Q: The target is a DM13 domain-containing protein from an unclassified Leptolyngbya: MSTFSGLEGHTTTGSIGVAVIAGVGGDLAFQNFQTDADTSDLRAYLTIRGDLSKRTVDLGALQQTSGSFNVPFPDDTDISLFNVLIVKSGDRCIGKAHIA

The starting binder is a nanobody, numbered sequentially along its chain: QVKLQESGGGLVQPGESLTLSCAVSVRGYDILEMGWYRQAPGKQREMVASITRRGSPDYLDSVKGRFTVSRDNTKNTVKLQMNSLKPEDTAIYYCNADLRRGPDDPDYWGQGTQVTVSS

A: Every structure and binding outcome here is predicted by computer, not measured in a laboratory.

Q: Round 1 edits the binder's isoleucine 51 to glutamate, in CDR2, where it grazes the target's Arg55. What happens?

A: The model finds binding about as likely as before. Glu51 also only grazes Arg55, so its charge apparently finds no partner. The starting design remains the current lead.

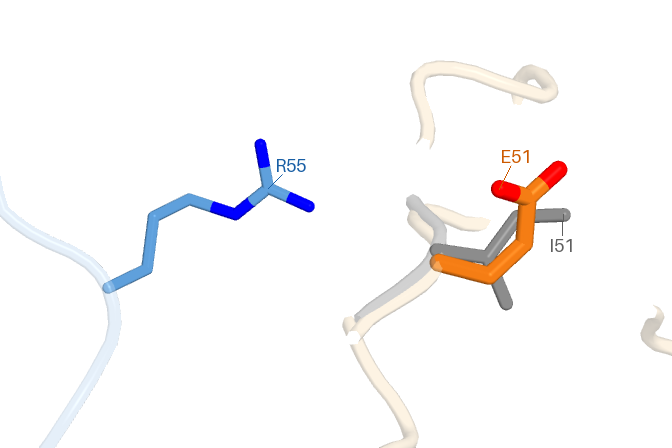
Isoleucine 51 to glutamate near the target's Arg55, with the old side chain gray, the new one orange and target residues blue. These views use one predicted model apiece and draw its polar contacts as dashes; only those that persist from model to model count as bonds in the text.

Q: Round 2 changes serine 56 to aspartate and aspartate 58 to glutamate, both in CDR2. Ser56 has a backbone hydrogen bond with the target's Arg55, and Asp58 rests against that arginine.

A: This design is more likely to bind, by the model, and becomes the current lead. Asp56 keeps the backbone bond, while Glu58 adds a salt bridge to Arg55. The binder's Arg54 settles against the target's Asp78, although binder Arg45 and Asp107 lose their bridges to target Asp51 and Arg49, respectively. Glutamate's longer reach plausibly helps, but neither edit is tested alone.

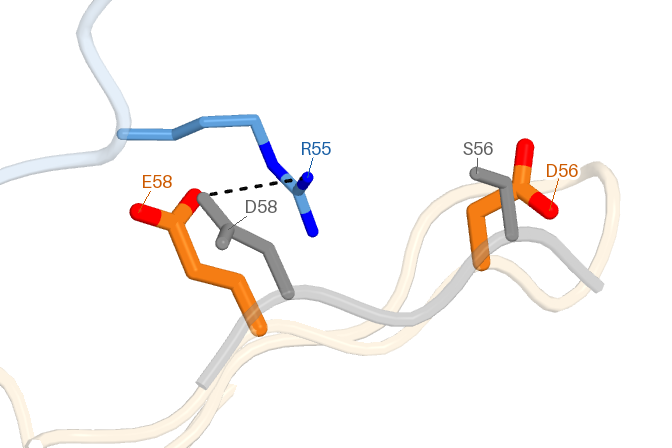
Serine 56 to aspartate and aspartate 58 to glutamate, with the target's Arg55.

Q: Round 3 pairs leucine 32 to phenylalanine in CDR1 with aspartate 105 to glutamate in CDR3. Leu32 brushes the target's Leu81, and Asp105 has a backbone hydrogen bond with its Arg49.

A: Predicted binding becomes less likely, so both are dropped. Glu105 keeps the bond and Phe32 presses on Leu81, but the binder's Arg53 loses its hydrogen bond to target Ser80, and its Arg54 stops resting on Asp78. The ring may be displacing CDR2.

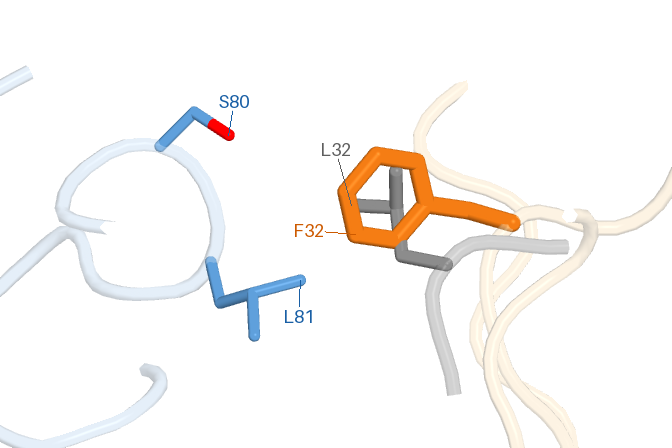
Leucine 32 to phenylalanine, with the target's Ser80 and Leu81.

Q: Round 4 makes threonine 52 to lysine and aspartate 107 to leucine. Thr52, in CDR2, nestles against the target's Arg55 and Leu81; Asp107, in CDR3, forms a salt bridge with its Lys54.

A: The variant is far less likely to bind, and the model cannot place it reliably. A positive lysine beside Arg55 and the removal of the acid facing Lys54 could each be responsible. Neither edit stays.

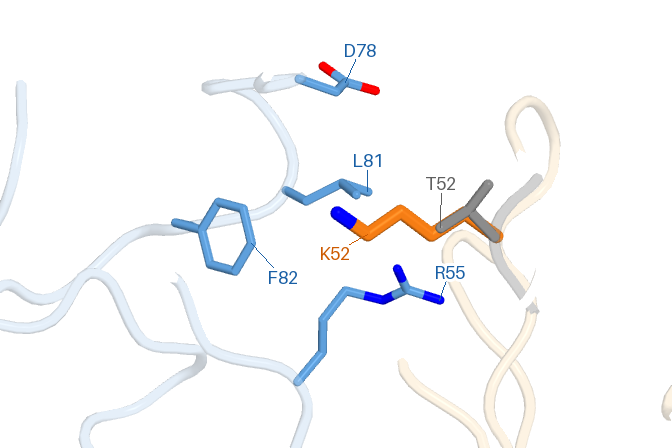
Threonine 52 to lysine, laid onto the earlier pose, with the target's Arg55, Asp78, Leu81 and Phe82.

Q: Round 5 is arginine 101 to alanine, at a CDR3 position with no consistent target contact.

A: The predicted chance of binding holds level, as does the current lead. Ala101 brushes the target's Arg49, and binder Asp98 gains a salt bridge to target Lys54, without evident benefit.

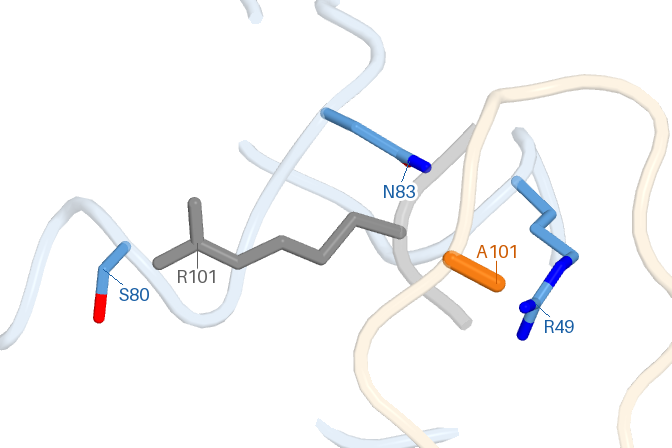
Arginine 101 to alanine, with the target's Arg49, Ser80 and Asn83.

Q: Round 6 takes leucine 32 to phenylalanine by itself, replacing that light contact with the target's Leu81.

A: By the model, it is less likely to bind, and it is discarded. Phe32 again leans on Leu81, and the binder again loses Arg53's bond to Ser80 and Arg54's packing against Asp78. The ring alone is enough to cause this, seemingly costing more in CDR2 than it gains.

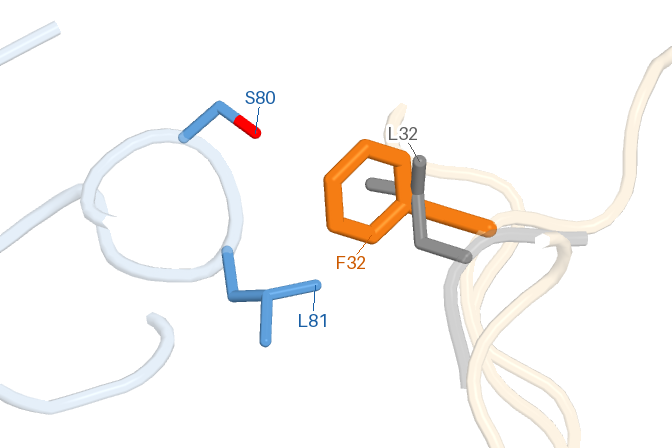
Leucine 32 to phenylalanine, beside the target's Ser80 and Leu81.

Q: Round 7 combines leucine 32 to methionine with glutamate 33 to tryptophan. Next to Leu32 in CDR1, Glu33 lies against the target's Arg55 and forms a salt bridge with it.

A: The model rates the pair less likely to bind, so the current lead stands. Met32 skims the target's Ser80 and Leu81. Trp33 contacts its Ile48, Lys54 and Leu81 but gives up Arg55. Binder Asp56 picks up a bridge to that arginine, yet this and the added bulk apparently cannot replace the acid at 33.

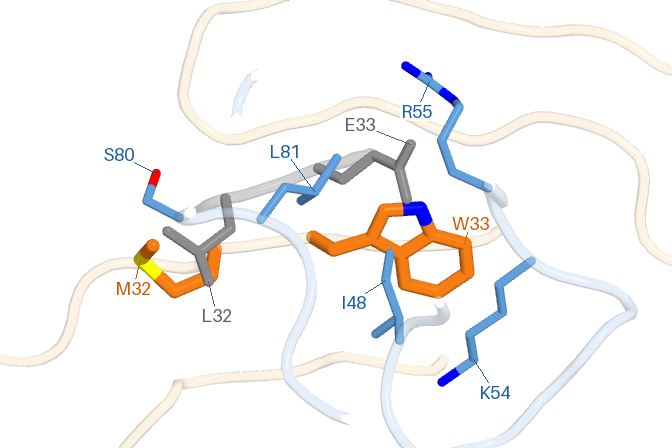
Leucine 32 to methionine and glutamate 33 to tryptophan, with the target's Ile48, Lys54, Arg55, Ser80 and Leu81.

Q: Round 8 tries arginine 101 to threonine, where the arginine has no lasting hold on the target.

A: Binding is neither more nor less likely in the prediction, and the edit is left behind. Thr101 makes no lasting contact either, which suggests a tolerant position.

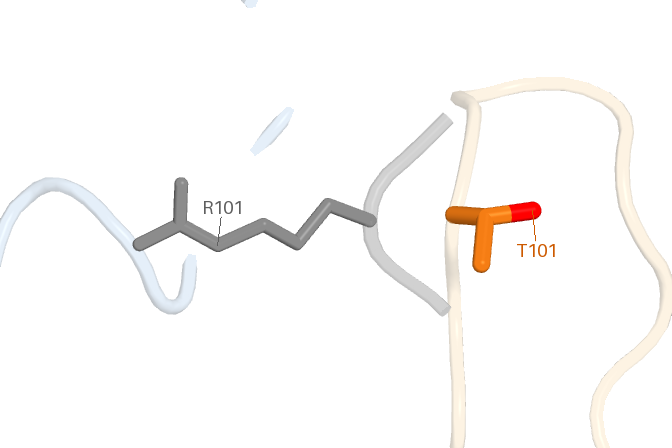
Arginine 101 to threonine, with the old binder laid onto the new pose and no target residue close enough to draw.

Q: Round 9 makes threonine 52 to glutamine and proline 57 to glutamate, both in CDR2. Thr52 sits against the target's Arg55 and Leu81, while Pro57 just reaches Arg55.

A: The modelled likelihood of binding falls sharply, and no dependable arrangement emerges. Both are dropped. Glutamine may be too long for the space threonine fills, though the edit at 57 could contribute.

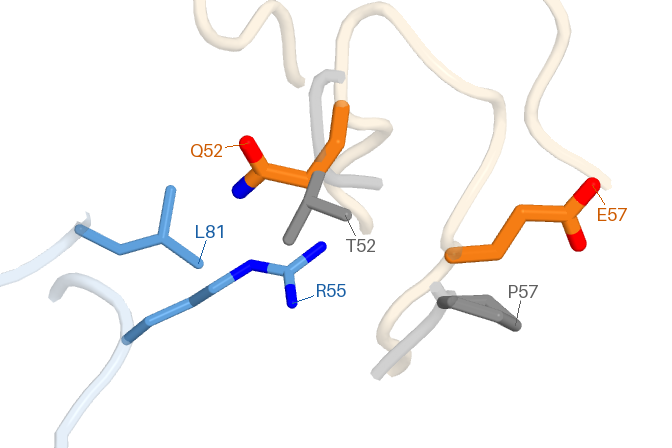
Threonine 52 to glutamine and proline 57 to glutamate, with the target's Arg55 and Leu81.

Q: Round 10 changes glutamate 33 to aspartate and proline 57 to methionine. Glu33 has its salt bridge to the target's Arg55, which Pro57 lightly touches.

A: The model makes this one more likely to bind, and it becomes the current lead. Asp33 keeps both packing and bridge, Met57 only grazes Arg55, and the binder's framework Tyr37 loses a hydrogen bond to target Lys54. These contacts don't explain the gain. A shorter acid may fit better, or removing proline may relax the loop.

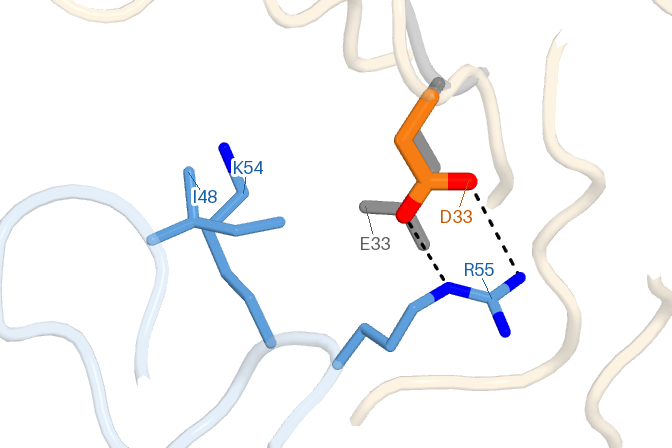
Glutamate 33 to aspartate, with the target's Ile48, Lys54 and Arg55.

Q: Round 11 edits the binder's arginine 54 to tyrosine. This CDR2 arginine lies against the target's Asp78 in a salt bridge.

A: There is little predicted difference, so the current lead keeps Arg54. Tyr54 hardly reaches Asp78, while binder Arg45 regains its bridge to target Asp51. Either that compensates or the Asp78 bridge matters little.

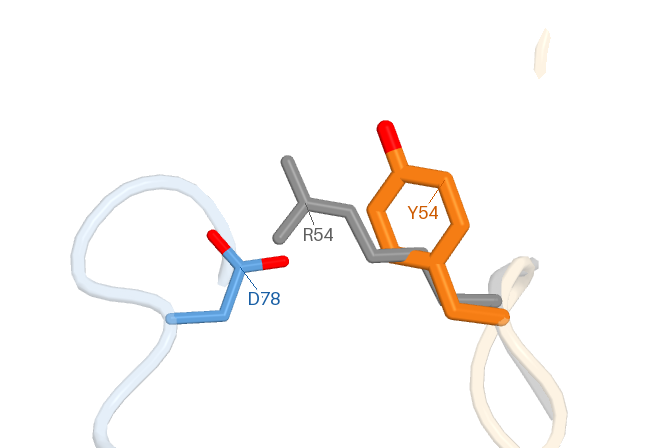
Arginine 54 to tyrosine, with the target's Asp78.

Q: Round 12 is leucine 99 to valine, in CDR3. Leu99 makes no regular contact with the target.

A: Binding becomes more likely, by the model, and Val99 joins the current lead. It forms a backbone hydrogen bond with the target's Arg49, although the binder's Arg100 also moves near that like charge. Valine favors an extended backbone, so it may help by shaping the loop.

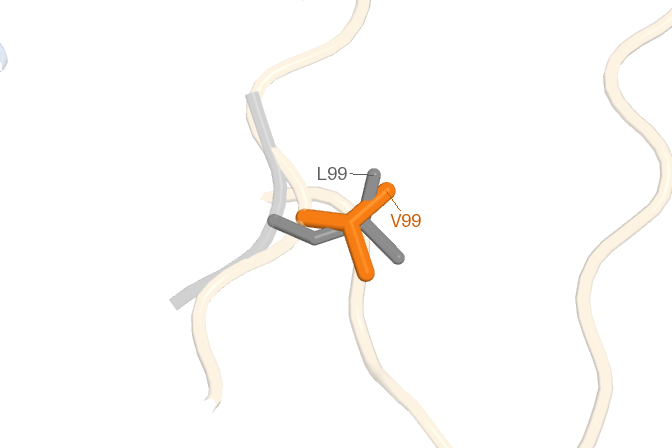
Leucine 99 to valine, with no target residue close enough to draw.

Q: Round 13 tries threonine 52 to leucine, in the spot against the target's Arg55 and Leu81.

A: This single edit leaves the design far less likely to bind in the model, and it is rejected. Leu52 touches the same residues and binder Asp56 gains a bridge to Arg55, but binder Asp33 no longer rests on Arg55 and Arg53 loses its bond to Ser80. Lysine, glutamine and leucine are all larger than threonine, so crowding is a reasonable inference.

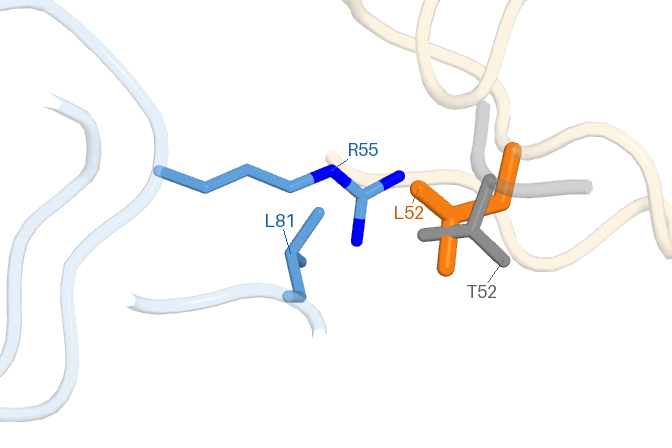
Threonine 52 to leucine, with the target's Arg55 and Leu81.

Q: Round 14 pairs aspartate 33 to tyrosine with methionine 57 to alanine. Asp33 forms a salt bridge with the target's Arg55, and Met57 grazes it.

A: Binding is predicted to be much less likely, and neither is kept. Ala57 still grazes Arg55. Tyr33 contacts the target's Ile48, Arg55 and Leu81 and hydrogen bonds to Arg55's backbone, but the salt bridge is gone. Binder Thr52 also loses its packing on Arg55, and Arg53 its bond to Ser80. Lost charge and added bulk are the likely causes.

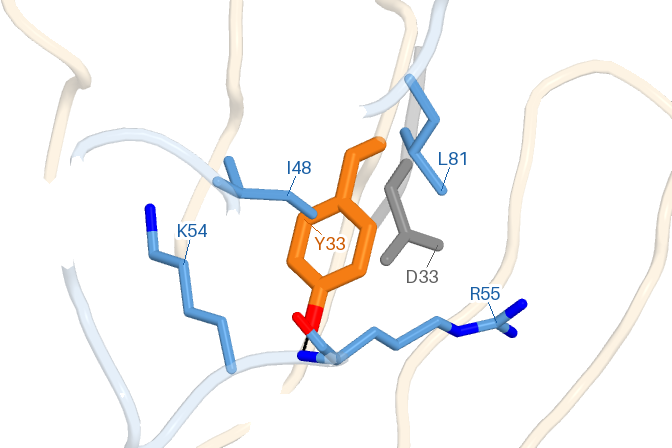
Aspartate 33 to tyrosine, with the target's Ile48, Lys54, Arg55 and Leu81.

Q: Round 15 makes aspartate 33 to threonine, at that same bridge, and arginine 100 to methionine. In CDR3, Arg100 hydrogen bonds to the backbone of target Leu81, rests on Asn83 and sits near the positive Arg49.

A: The result is less likely to bind, by the model, and is set aside. Thr33 only skims the target's Ile48, Arg55 and Leu81. Met100 lies against Ile48 and Asn83 without the hydrogen bond. Relieving the repulsion seems not to repay the lost polar contacts.

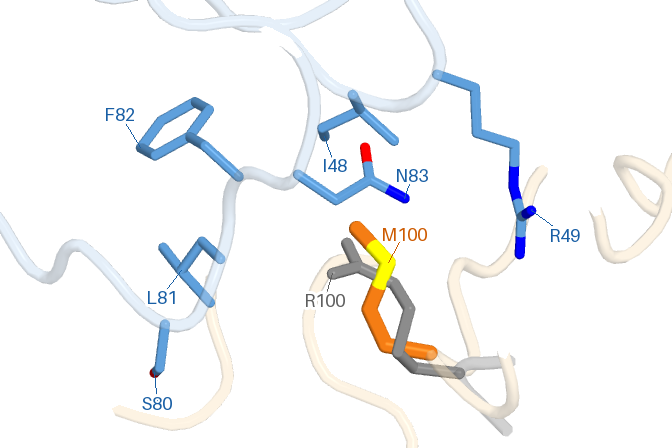
Arginine 100 to methionine, with the target's Ile48, Arg49, Ser80, Leu81, Phe82 and Asn83.

Q: Round 16 changes leucine 32 to isoleucine and methionine 57 to isoleucine. Leu32 brushes the target's Ser80 and Leu81, and Met57 its Arg55.

A: The model's chance of binding goes down, so the current lead is unchanged. Ile57 keeps a faint contact and Ile32 sits more firmly on Leu81, but binder Asp33 loses its packing against Arg55. As with phenylalanine, pressing on Leu81 may unsettle nearby contacts, though Ile57 could share the blame.

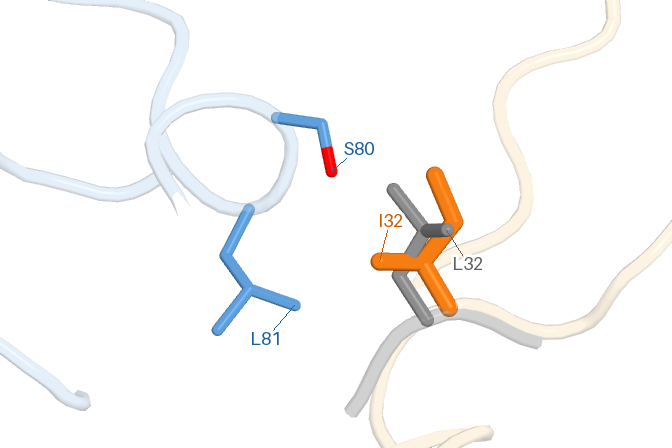
Leucine 32 to isoleucine, with the target's Ser80 and Leu81.

Q: Round 17 combines arginine 100 to isoleucine with aspartate 105 to threonine. Arg100 holds the target's Leu81 backbone and Asn83, while Asp105 has its backbone bond with Arg49.

A: This too is predicted less likely to bind, and both edits go. Ile100 touches Leu81 and Asn83 but makes no hydrogen bond. Thr105 keeps its bond and leans on Arg49, which binder Asp107 stops doing. The missing bond at 100 fits round 15, but removing an acid near Arg49 may also matter.

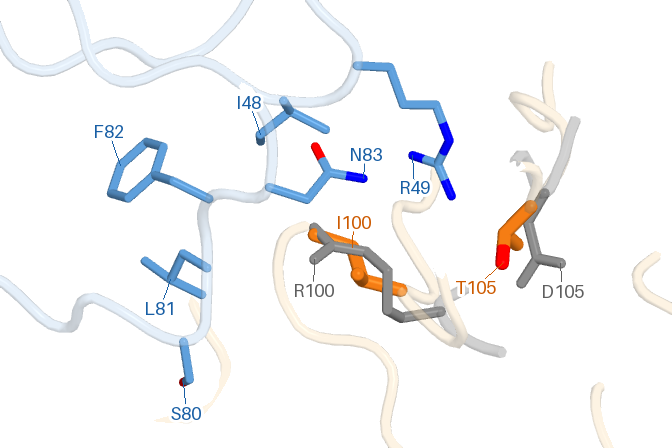
Arginine 100 to isoleucine and aspartate 105 to threonine, with the target's Ile48, Arg49, Ser80, Leu81, Phe82 and Asn83.

Q: Round 18 makes aspartate 98 to asparagine and proline 106 to leucine, both in CDR3. Asp98 forms a salt bridge with the target's Arg49, which Pro106 just touches.

A: Binding becomes far less likely, with no placement the model trusts, so neither is carried forward. Asparagine lacks the charge for the bridge, and losing proline may loosen the loop.

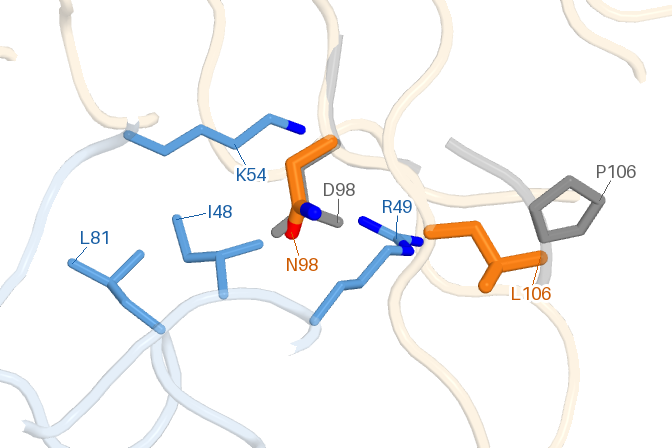
Aspartate 98 to asparagine and proline 106 to leucine, laid onto the earlier pose, with the target's Ile48, Arg49, Lys54 and Leu81.

Q: Round 19 pairs isoleucine 51 to leucine with aspartate 98 to asparagine. Ile51 grazes the target's Arg55, and Asp98 bridges to its Arg49.

A: By the model, this design is much less likely to bind, and it is dropped. Leu51 still grazes Arg55, while Asn98 turns to the target's Ile48 and the backbone of Leu81. Binder Val99 loses its bond to Arg49, and Asp33 and Glu58 their packing on Arg55. Since position 51 tolerates glutamate, the lost charge at 98 is the stronger suspect, although it is never tested alone.

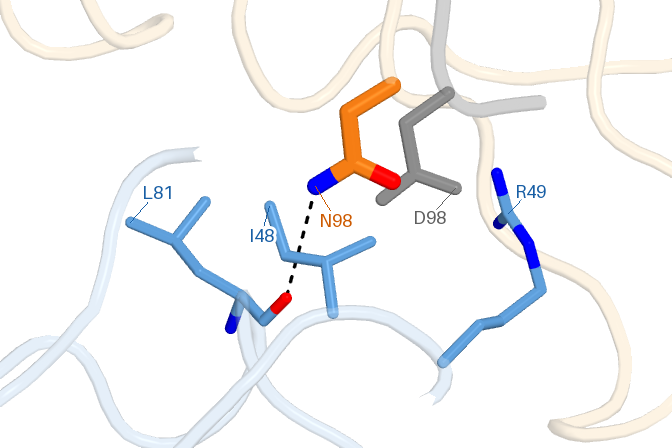
Aspartate 98 to asparagine, with the target's Ile48, Arg49 and Leu81.

Q: Which design comes out best?

A: The one from round 12, carrying glutamate 33 to aspartate, serine 56 to aspartate, proline 57 to methionine, aspartate 58 to glutamate and leucine 99 to valine. The model rates it far more likely to bind than the start, with moderate confidence in the interface.

Its sequence is: QVKLQESGGGLVQPGESLTLSCAVSVRGYDILDMGWYRQAPGKQREMVASITRRGDMEYLDSVKGRFTVSRDNTKNTVKLQMNSLKPEDTAIYYCNADVRRGPDDPDYWGQGTQVTVSS

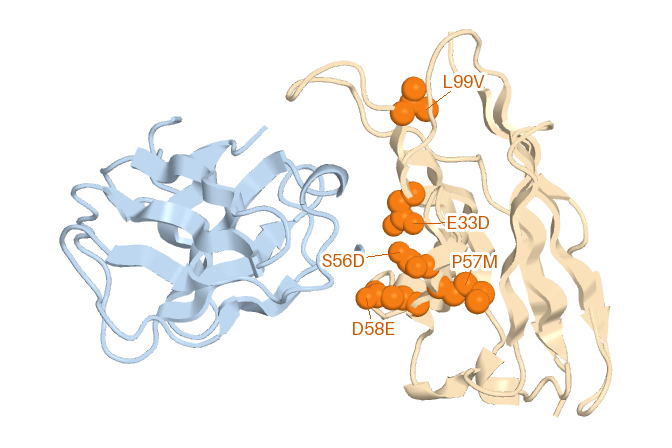
The whole final complex, with the target pale blue, the binder pale orange and side chains that differ from the start as orange spheres.

Q: What does this target want from a binder?

A: The predictions favor acids facing a positive loop on the target: binder Asp33 and Glu58 for Arg55, Asp98 for Arg49, and Asp107 for Lys54, which framework Tyr37 and Trp109 also flank. Hydrogen bonds support these, from binder Ser50 and Asp56 to Arg55, Asn96 to Lys54, and Val99 and Asp105 to Arg49. At the target's short helix, they favor binder Arg53 bonding to Ser80 and Arg100 to the Leu81 backbone.

They also favor a small threonine at binder position 52, leucine at 32 and valine at 99, while 51, 54 and 101 tolerate the replacements tried alone. They argue against enlarging 52, putting a ring at 32 or 33, and trading the interface acids or Arg100 for neutral side chains, even when that adds hydrophobic contact.